The target is a Cro/Cl family transcriptional regulator from Pseudomonas.

Target sequence: MSLGARLKSERLRLGLSQSAVGSIGGIEVNAQGRYESGIRVPRADYLAAVAKAGVDILFVITGERSQNGNADSAKAVEALDSATECLEKAKELIH

Starting nanobody, numbered sequentially along the chain: QVQLQESGGGLVQAGGSLRLSCAASGSISSIRSMGWYRQAPGKEREFVATILRRGFAAYADSVKGRFTISRDNAKNTVYLQMNSLKPEDTAVYYCAVARLSYGDEDELYHYWGQGTQVTVSS

Structure prediction before any mutation:
């Protein structure tokens, strides 16, 4: 996959529209699309900004996932979020 | 299938505040983000704010510092607190939730609410 395709994949994984991730990255409306199509290469300041939203910039740049340090923590957070949603659903069904 | 129930719109004077609510029900486990878009007469729908599963919030430049998005996970409800409202904020506000498309195309699918009118008078 190209860098632009990996950036698109990360945006979709997070559920962000192009306008939303563009706003996070401090770029103009059409510039996100140019990054994703490969017309322009993302700047370092943009990548730093979108990393704060959870974009895996190591994956975007290199194609290899960030496996160091937080893989178990990320799984634990996702499991807690899923369990919380299940409990919330059960509470809704009592109505 | 996801159902969205919006509320909180209305008429307010410039400088005032409104709080929009959007409750999601149905097949909500696949939702990746929740947020708001708006459409003024004669204009295209534009992004306003979104909140991710982990609580990260993002805003359009035109509303930063004035609008705040938040989520109540217990109620599957997202809120948009709109402060320091301006006449240019007048629009129909749509709650939107996003999931990945189930098709051959790799893209987002959005469920949309019916919209709620916000009118800011000068």
């Amino acid at each position: 996959m190209s860098l632009g395709a990996r950036l698109k994949s990360e945006r979709l994984r997070l559920g962000l529209s192009q306008s939303a991730v563009g706003s996070i990255g401090g770029i103009e409306v059409n510039a996100q699309g140019r990054y994703e199509s490969g017309i322009r290469v993302p700047r370092a300041d943009y990548l730093a900004a979108v990393a704060k939203a959870g974009v895996d910039i190591l994956f975007v740049i290199t194609g290899e996932r960030s496996q160091n340090g937080n893989a178990d923590s990320a799984k634990a957070v996702e499991a807690l979020d899923s369990a919380t949603e299940c409990l919330e659903k059960a509470k809704e069904l009592i109505h | 299938q996801v159902q969205l129930q919006e509320s909180g719109g209305g008429l307010v004077q410039a400088g005032g505040s409104l709080r929009l609510s959007c409750a999601a029900s149905g097949s909500i486990s696949s939702i990746r983000s929740m947020g708001w878009y708006r459409q003024a007469p004669g204009k295209e729908r534009e992004f306003v704010a979104t909140i991710l599963r982990r609580g990260f919030a993002a805003y359009a430049d035109s509303v930063k510092g004035r609008f705040t998005i938040s989520r109540d996970n217990a109620k599957n409800t997202v809120y948009l607190q709109m402060n320091s409202l301006k006449p240019e904020d007048t629009a129909v506000y749509y709650c939107a939730v996003a999931r990945l498309s189930y098709g051959d195309e790799d893209e987002l699918y959005h469920y949309w609410g019916q919209g709620t009118q916000v009118t800011v008078s000068s």

All structures and binding changes described here are computed predictions, not laboratory measurements.

The first mutant combines L to M at position 52, in CDR2, with L to I at position 108, in CDR3. The original L52 rests against target L16, while L108 covers target L12, G15 and L16. Predicted affinity declines sharply, and the mutant cannot be placed reliably on the target. Both replacements remain hydrophobic, so this patch may be sensitive to shape, although the loss cannot be assigned to either one. The starting design remains the baseline.

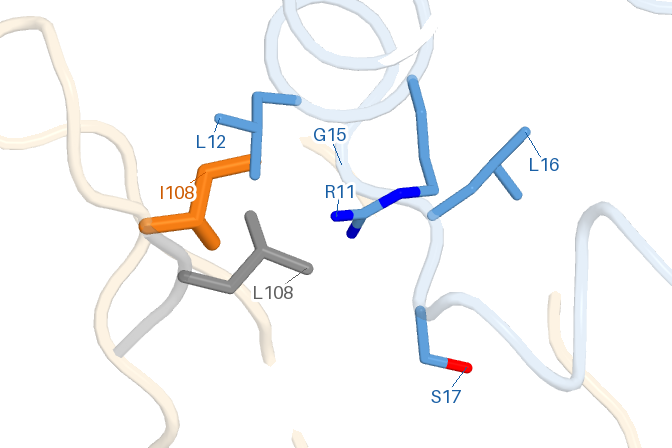
L to I at position 108, with the mutant laid onto the earlier pose, shows the old side chain in gray, the new one in orange and target R11, L12, G15, L16 and S17 in blue. These views use one predicted model apiece and draw its polar contacts as dashes; a bond that most other predictions lack is treated as absent in the text.

The next mutant pairs S to T at position 29, in CDR1, with F to W at position 56, in CDR2. S29 has no consistent contact, whereas F56 lies against target K52 and A53. The predicted verdict is an impaired binder, again without a dependable binding orientation. The larger indole may fit poorly at that helix, but the threonine could also contribute. Neither replacement is kept.

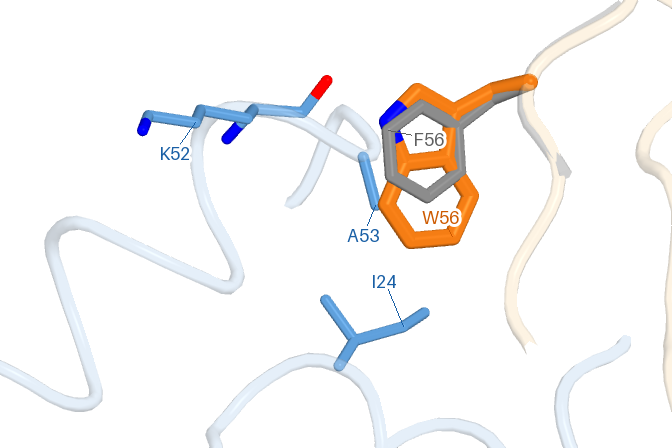
F to W at position 56 is shown near target I24, K52 and A53, with the mutant laid onto the earlier pose.

A to L at position 58 enlarges a CDR2 side chain that touches target I24. This mutant shows essentially unchanged binding in the prediction. The leucine reaches target L16 and A53 as well as I24, and binder H110 meets target S17, but binder F47 loses target S19 and binder F56 loses target K52. The gains and losses plausibly cancel, and alanine stays.

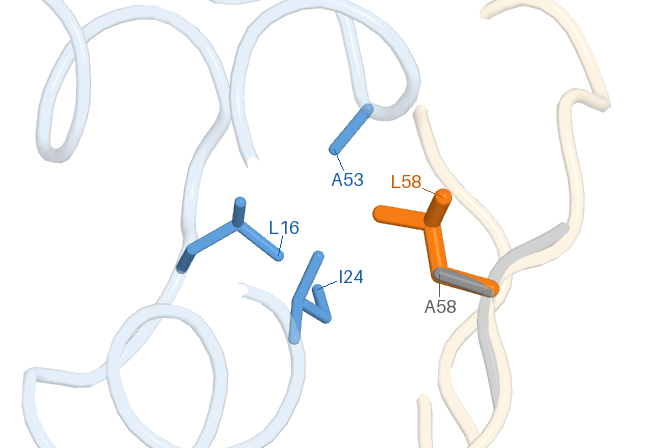
A to L at position 58 is shown with target L16, I24 and A53, the old binder laid onto the new pose.

M to T at position 34, in CDR1, comes together with H to F at position 110, in CDR3. Neither original residue engages the target consistently. Swapping in the pair is expected to make a stronger binder, and this mutant becomes the baseline. F110 now lies against target S17, while T34 makes no lasting contact. A less polar ring may cover this loop residue better, though an indirect contribution from T34 cannot be excluded.

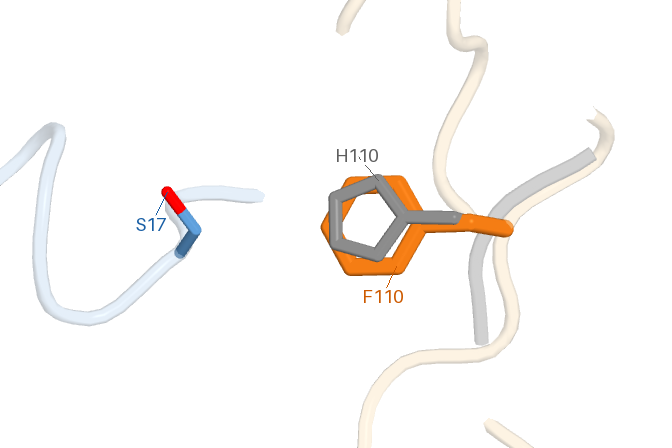
H to F at position 110 is shown beside target S17, the old binder laid onto the new pose.

L to Y at position 100 replaces a CDR3 residue that contacts target L12. Predicted affinity holds steady. The tyrosine only grazes target E78 and S82, and binder R99 gains a salt bridge to target E85. The L12 contact from this position thus seems dispensable, or else is offset by the new interactions. The baseline keeps its leucine.

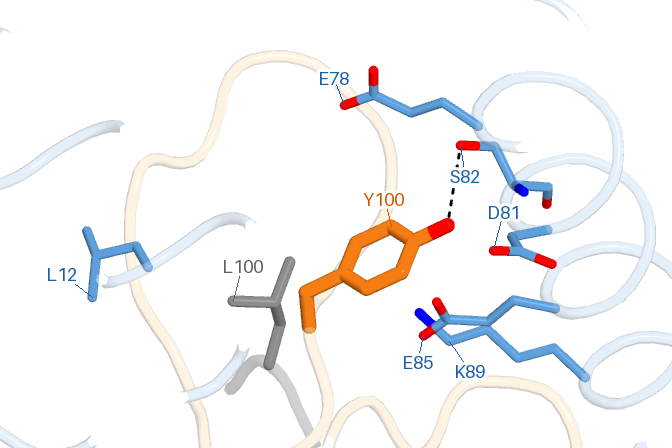
L to Y at position 100 is shown with target L12, E78, D81, S82, E85 and K89.

R to Y at position 99 alters the neighbouring CDR3 residue, which in the baseline forms a salt bridge with target E92. The model judges the result an equivalent binder. The tyrosine finds no regular partner, suggesting that the bridge adds little, as is common for ion pairs exposed to water. The replacement is not carried forward.

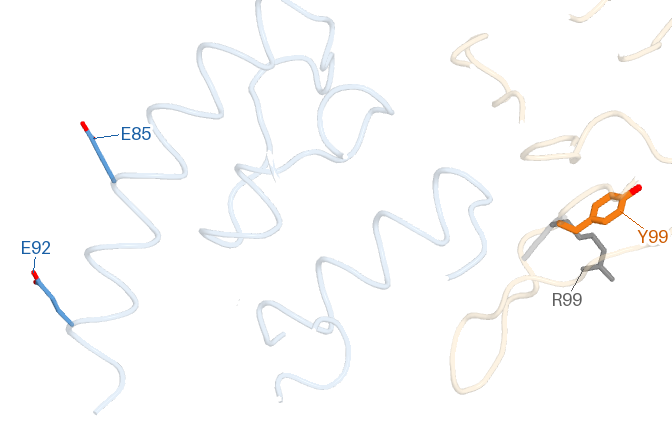
R to Y at position 99 is shown with target E85 and E92.

R to L at position 32 concerns a CDR1 arginine that lies against target R13 and G15 and hydrogen bonds to the R13 backbone. The mutant shows improved predicted binding and becomes the baseline. Leucine retains only the G15 contact. A compact nonpolar side chain may suit this helix end better than a long, flexible cation beside another arginine, even at the price of a hydrogen bond.

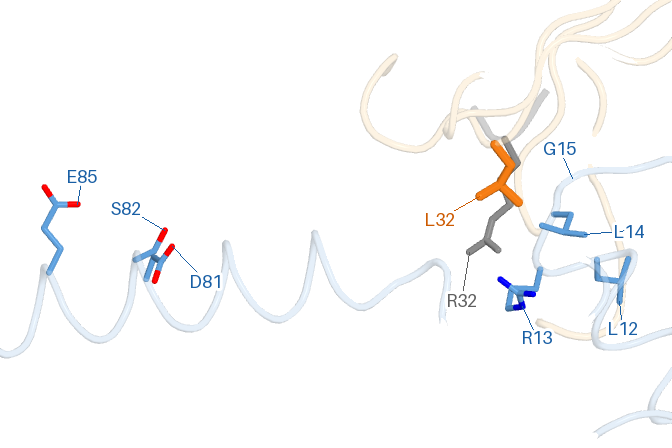
R to L at position 32 is shown with target L12, R13, L14 and G15, together with D81, S82 and E85.

F to Y at position 56 adds a hydroxyl to the CDR2 ring that meets target K52 and A53. The replacement should leave an equally good binder, according to the prediction. Tyrosine touches the same residues, so the ring probably does the work while the hydroxyl is merely tolerated. Phenylalanine is retained.

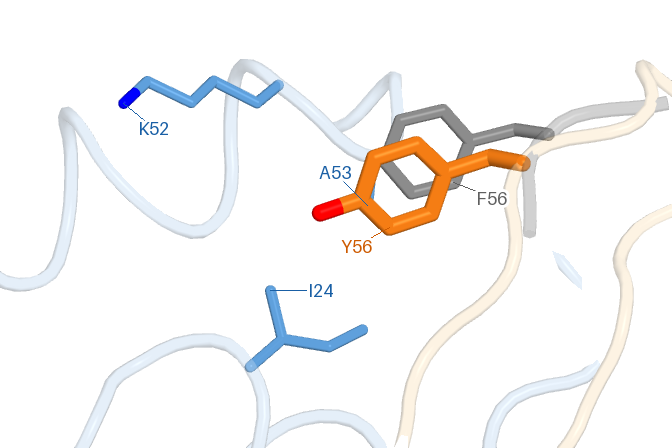
F to Y at position 56 is shown with target I24, K52 and A53.

A to L at position 58 is now tested on the current baseline, where the alanine still touches target I24. Predicted affinity declines. As before, leucine contacts target L16, I24 and A53, while binder F56 loses target K52. The extra bulk seems to compete with the neighbouring ring, bringing no benefit in either background, though the contacts do not show why it costs more here. Alanine stays.

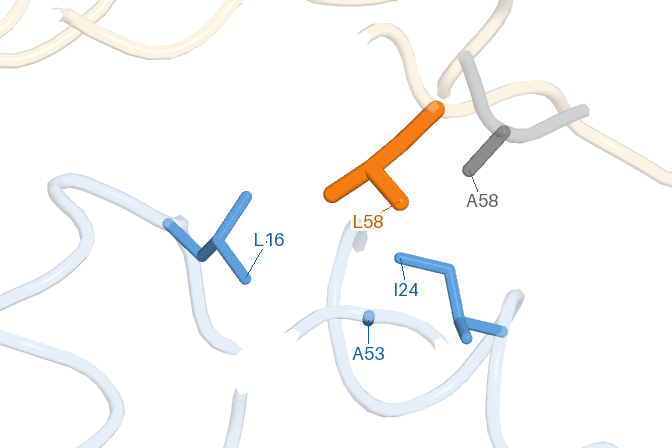
A to L at position 58 is shown among target L16, I24 and A53.

L to F at position 108 puts an aromatic ring in place of the leucine covering target L12, G15 and L16. The computed verdict is an impaired binder. Phenylalanine keeps L12 and G15 but misses L16, and although binder A98 gains target G15, binder L100 loses target L12. The ring may be too large to settle into this turn, and it is rejected.

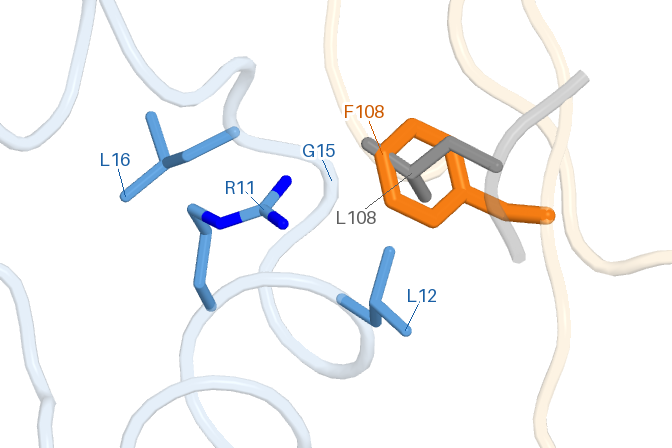
L to F at position 108 is shown with target R11, L12, G15 and L16, the old binder laid onto the new pose.

A to P at position 57 changes a CDR2 residue with no persistent target contact. The mutant shows reduced binding in the model. Proline makes no contact either, so the contacts offer no explanation. Its constrained backbone and missing amide hydrogen might disturb the segment carrying binder F56 and A58. The baseline is unchanged.

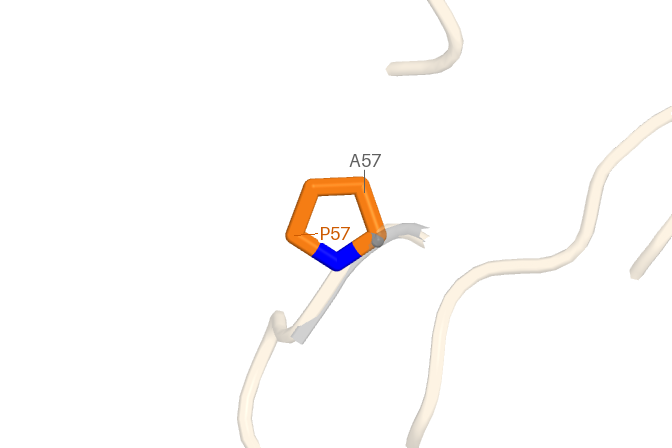
A to P at position 57 is shown with the old binder laid onto the new pose and no target residue near enough to draw.

L to P at position 108 returns to the leucine over target L12, G15 and L16. Swapping in proline yields a stronger predicted binder, which becomes the baseline. All of those contacts survive, while binder L52 and R54 gain target A53 and binder A98 gains target G15. The small, rigid ring probably steadies CDR3 and lets the nanobody sit closer to the target.

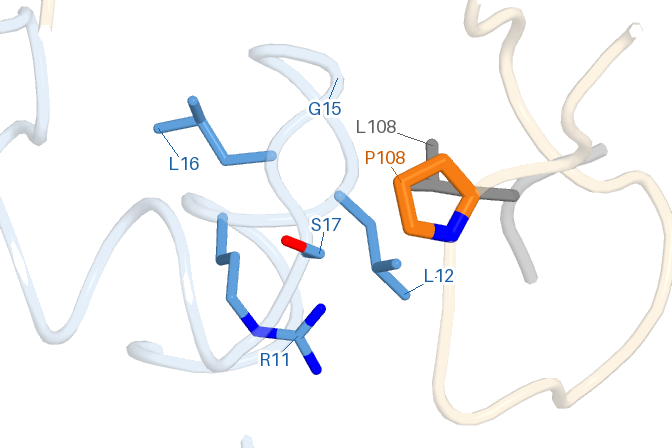
L to P at position 108 is shown with target R11, L12, G15, L16 and S17, the old binder laid onto the new pose.

Y to F at position 102 removes the hydroxyl from a CDR3 residue that has no stable contact with the target. Predicted affinity falls steeply, and the replacement is discarded. The nanobody repositions, with F102 against target E85 and K89 and the backbone of binder Y59 hydrogen bonded to target S23. Target R11 loses its backbone hydrogen bond with binder D106 and its salt bridge with binder E107, and binder R54 leaves target A53. The tyrosine may normally help shape CDR3 for these interactions.

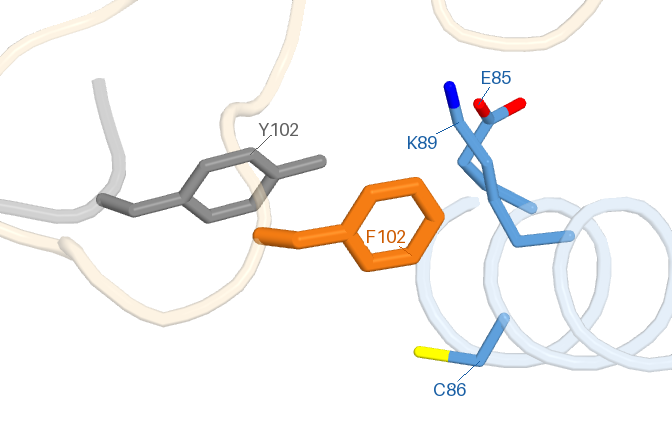
Y to F at position 102 is shown with target E85, C86 and K89, the old binder laid onto the new pose.

S to A at position 29 is combined with P to F at position 108. The serine has no regular target partner, and the proline covers target L12, G15 and L16. The prediction is of a severely impaired binder, so the baseline stands. A29 makes no contact and F108 keeps those of the proline, but binder D106 loses its salt bridge to target K8 and its backbone hydrogen bond to target R11, and binder F56 loses target I24. Phenylalanine is the likelier cause, given its earlier result alone, although the alanine is not tested separately.

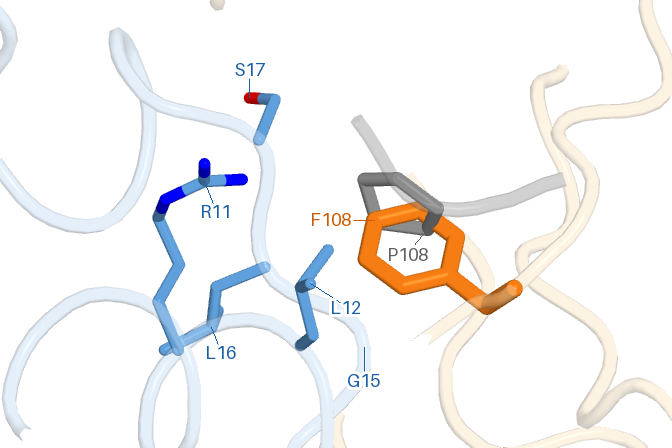
P to F at position 108 is shown with target R11, L12, G15, L16 and S17.

L to W at position 32 enlarges the CDR1 residue that now rests against target L14 and G15. The mutant shows greatly reduced predicted binding, and no trustworthy complex emerges. Taken with the arginine result, this suggests that the site favors a nonpolar side chain of moderate size and lacks room for an indole. Leucine is kept.

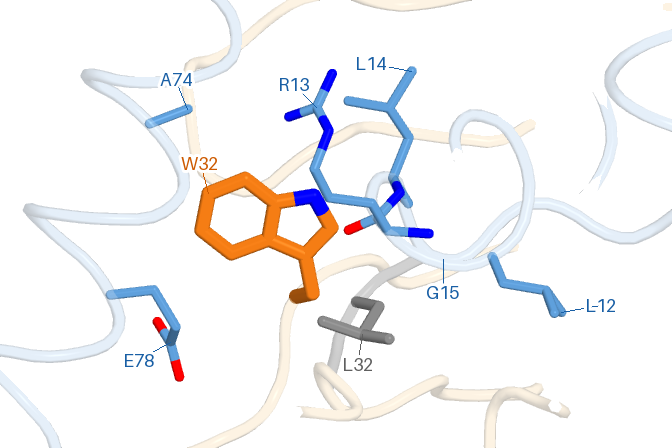
L to W at position 32 is shown with target L12, R13, L14, G15, A74 and E78.

Y to E at position 102 puts a negative charge in place of the tyrosine, which has no consistent target contact. This is expected to leave a much weaker binder and is not adopted. Glutamate finds no partner, and the nanobody again moves. Binder Y59 gains a backbone hydrogen bond to target S23 and binder E107 meets target L12, but the links from binder D106 and E107 to target K8 and R11 are lost. Since phenylalanine also displaces the binder, the loop may need both the ring and the hydroxyl of tyrosine.

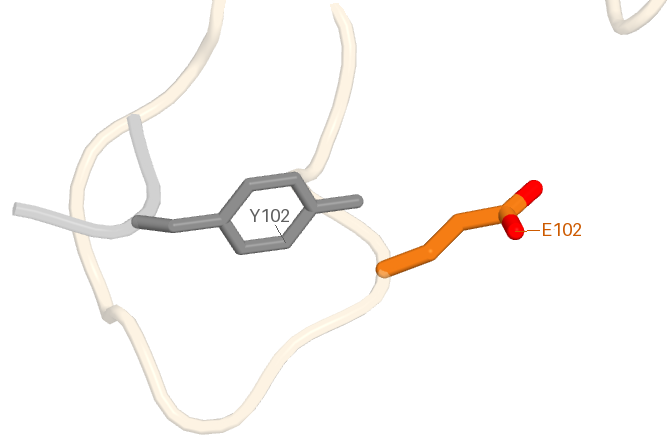
Y to E at position 102 is shown with the old binder laid onto the new pose and no target residue within drawing range.

R to E at position 99 reverses the charge of a residue that, in this baseline, no longer holds a steady target contact. Computed affinity declines, and arginine is retained. The glutamate has no partner, and binder R54 loses target A53. Because uncharged tyrosine is tolerated in an earlier background, repulsion from acidic target residues such as E92 is a more plausible reason than loss of the positive charge.

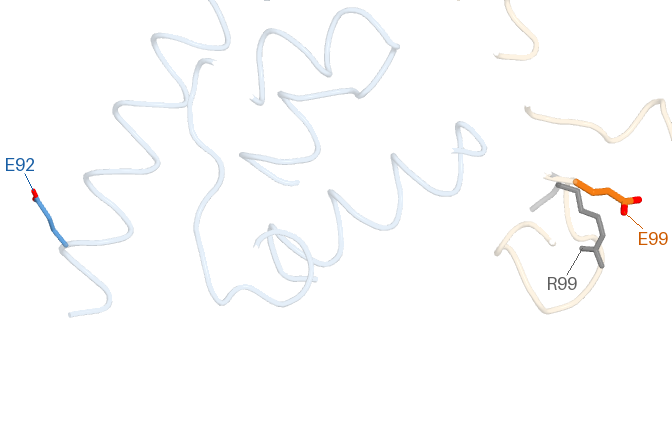
R to E at position 99 is shown with target E92.

F to N at position 110 substitutes a small amide for the ring lying against target S17. The modelled verdict is a greatly impaired binder, and the replacement is dropped. Asparagine does not hold the contact, and binder E107 loses both its salt bridge with target R11 and its hydrogen bond to the target Q18 backbone. This single replacement shows that F110 matters in the model, perhaps by bracing CDR3 as well as covering S17.

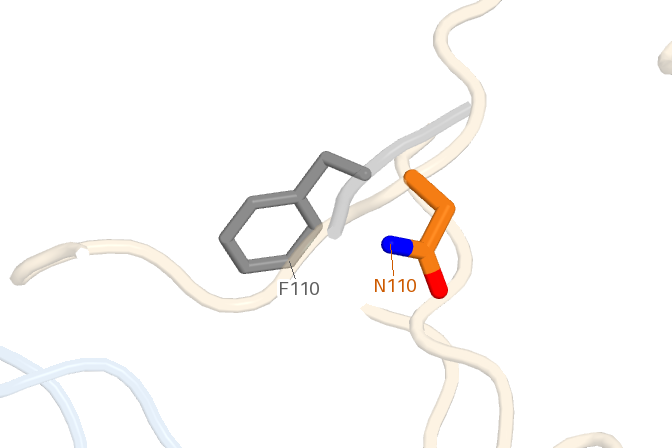
F to N at position 110 is shown with the old binder laid onto the new pose and no target residue close enough to appear.

The best design overall carries R to L at position 32, M to T at position 34, L to P at position 108 and H to F at position 110. Its predicted binding is far better than that of the starting nanobody, and its interface is modelled with confidence.

Final sequence: QVQLQESGGGLVQAGGSLRLSCAASGSISSILSTGWYRQAPGKEREFVATILRRGFAAYADSVKGRFTISRDNAKNTVYLQMNSLKPEDTAVYYCAVARLSYGDEDEPYFYWGQGTQVTVSS

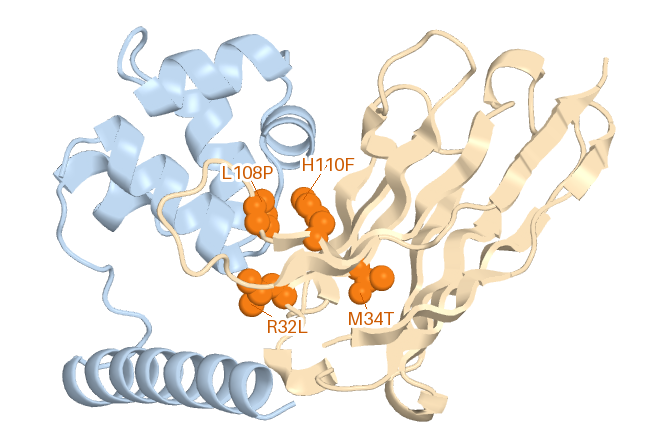
The whole final complex is shown with the target in pale blue, the binder in pale orange and the side chains that differ from the start as orange spheres.

The predictions favor a binder that closely surrounds the target's loop from G15 to S17 and the helix end before it. In the binder, this means a medium aliphatic residue at position 32 against target L14 and G15, a compact proline at 108 over target L12, G15 and L16, and a phenylalanine at 110 against target S17. Binder S33 and framework Y37, neither of them varied, add hydrogen bonds to the target G15 backbone and to target S17.

On one flank, the acidic binder residues D106 and E107 pair with target K8 and R11, and several of the largest predicted losses coincide with disruption of these links. On the other, framework F47 covers target S19, A20 and S23, while binder L52, R54, F56 and A58 meet the surface formed by target L16, I24 and K52 to G54. Here the predictions favor phenylalanine or tyrosine at position 56 beside a small residue at 58.

The predictions disfavor large aromatics at binder positions 32 and 108, proline at 57, a negative charge at 99 and a small polar residue at 110. They also favor keeping tyrosine at 102, despite its lack of a steady contact. New contacts toward target E78 to K89 bring no predicted gain, and an added contact appears worthwhile only when the surrounding interface stays in place.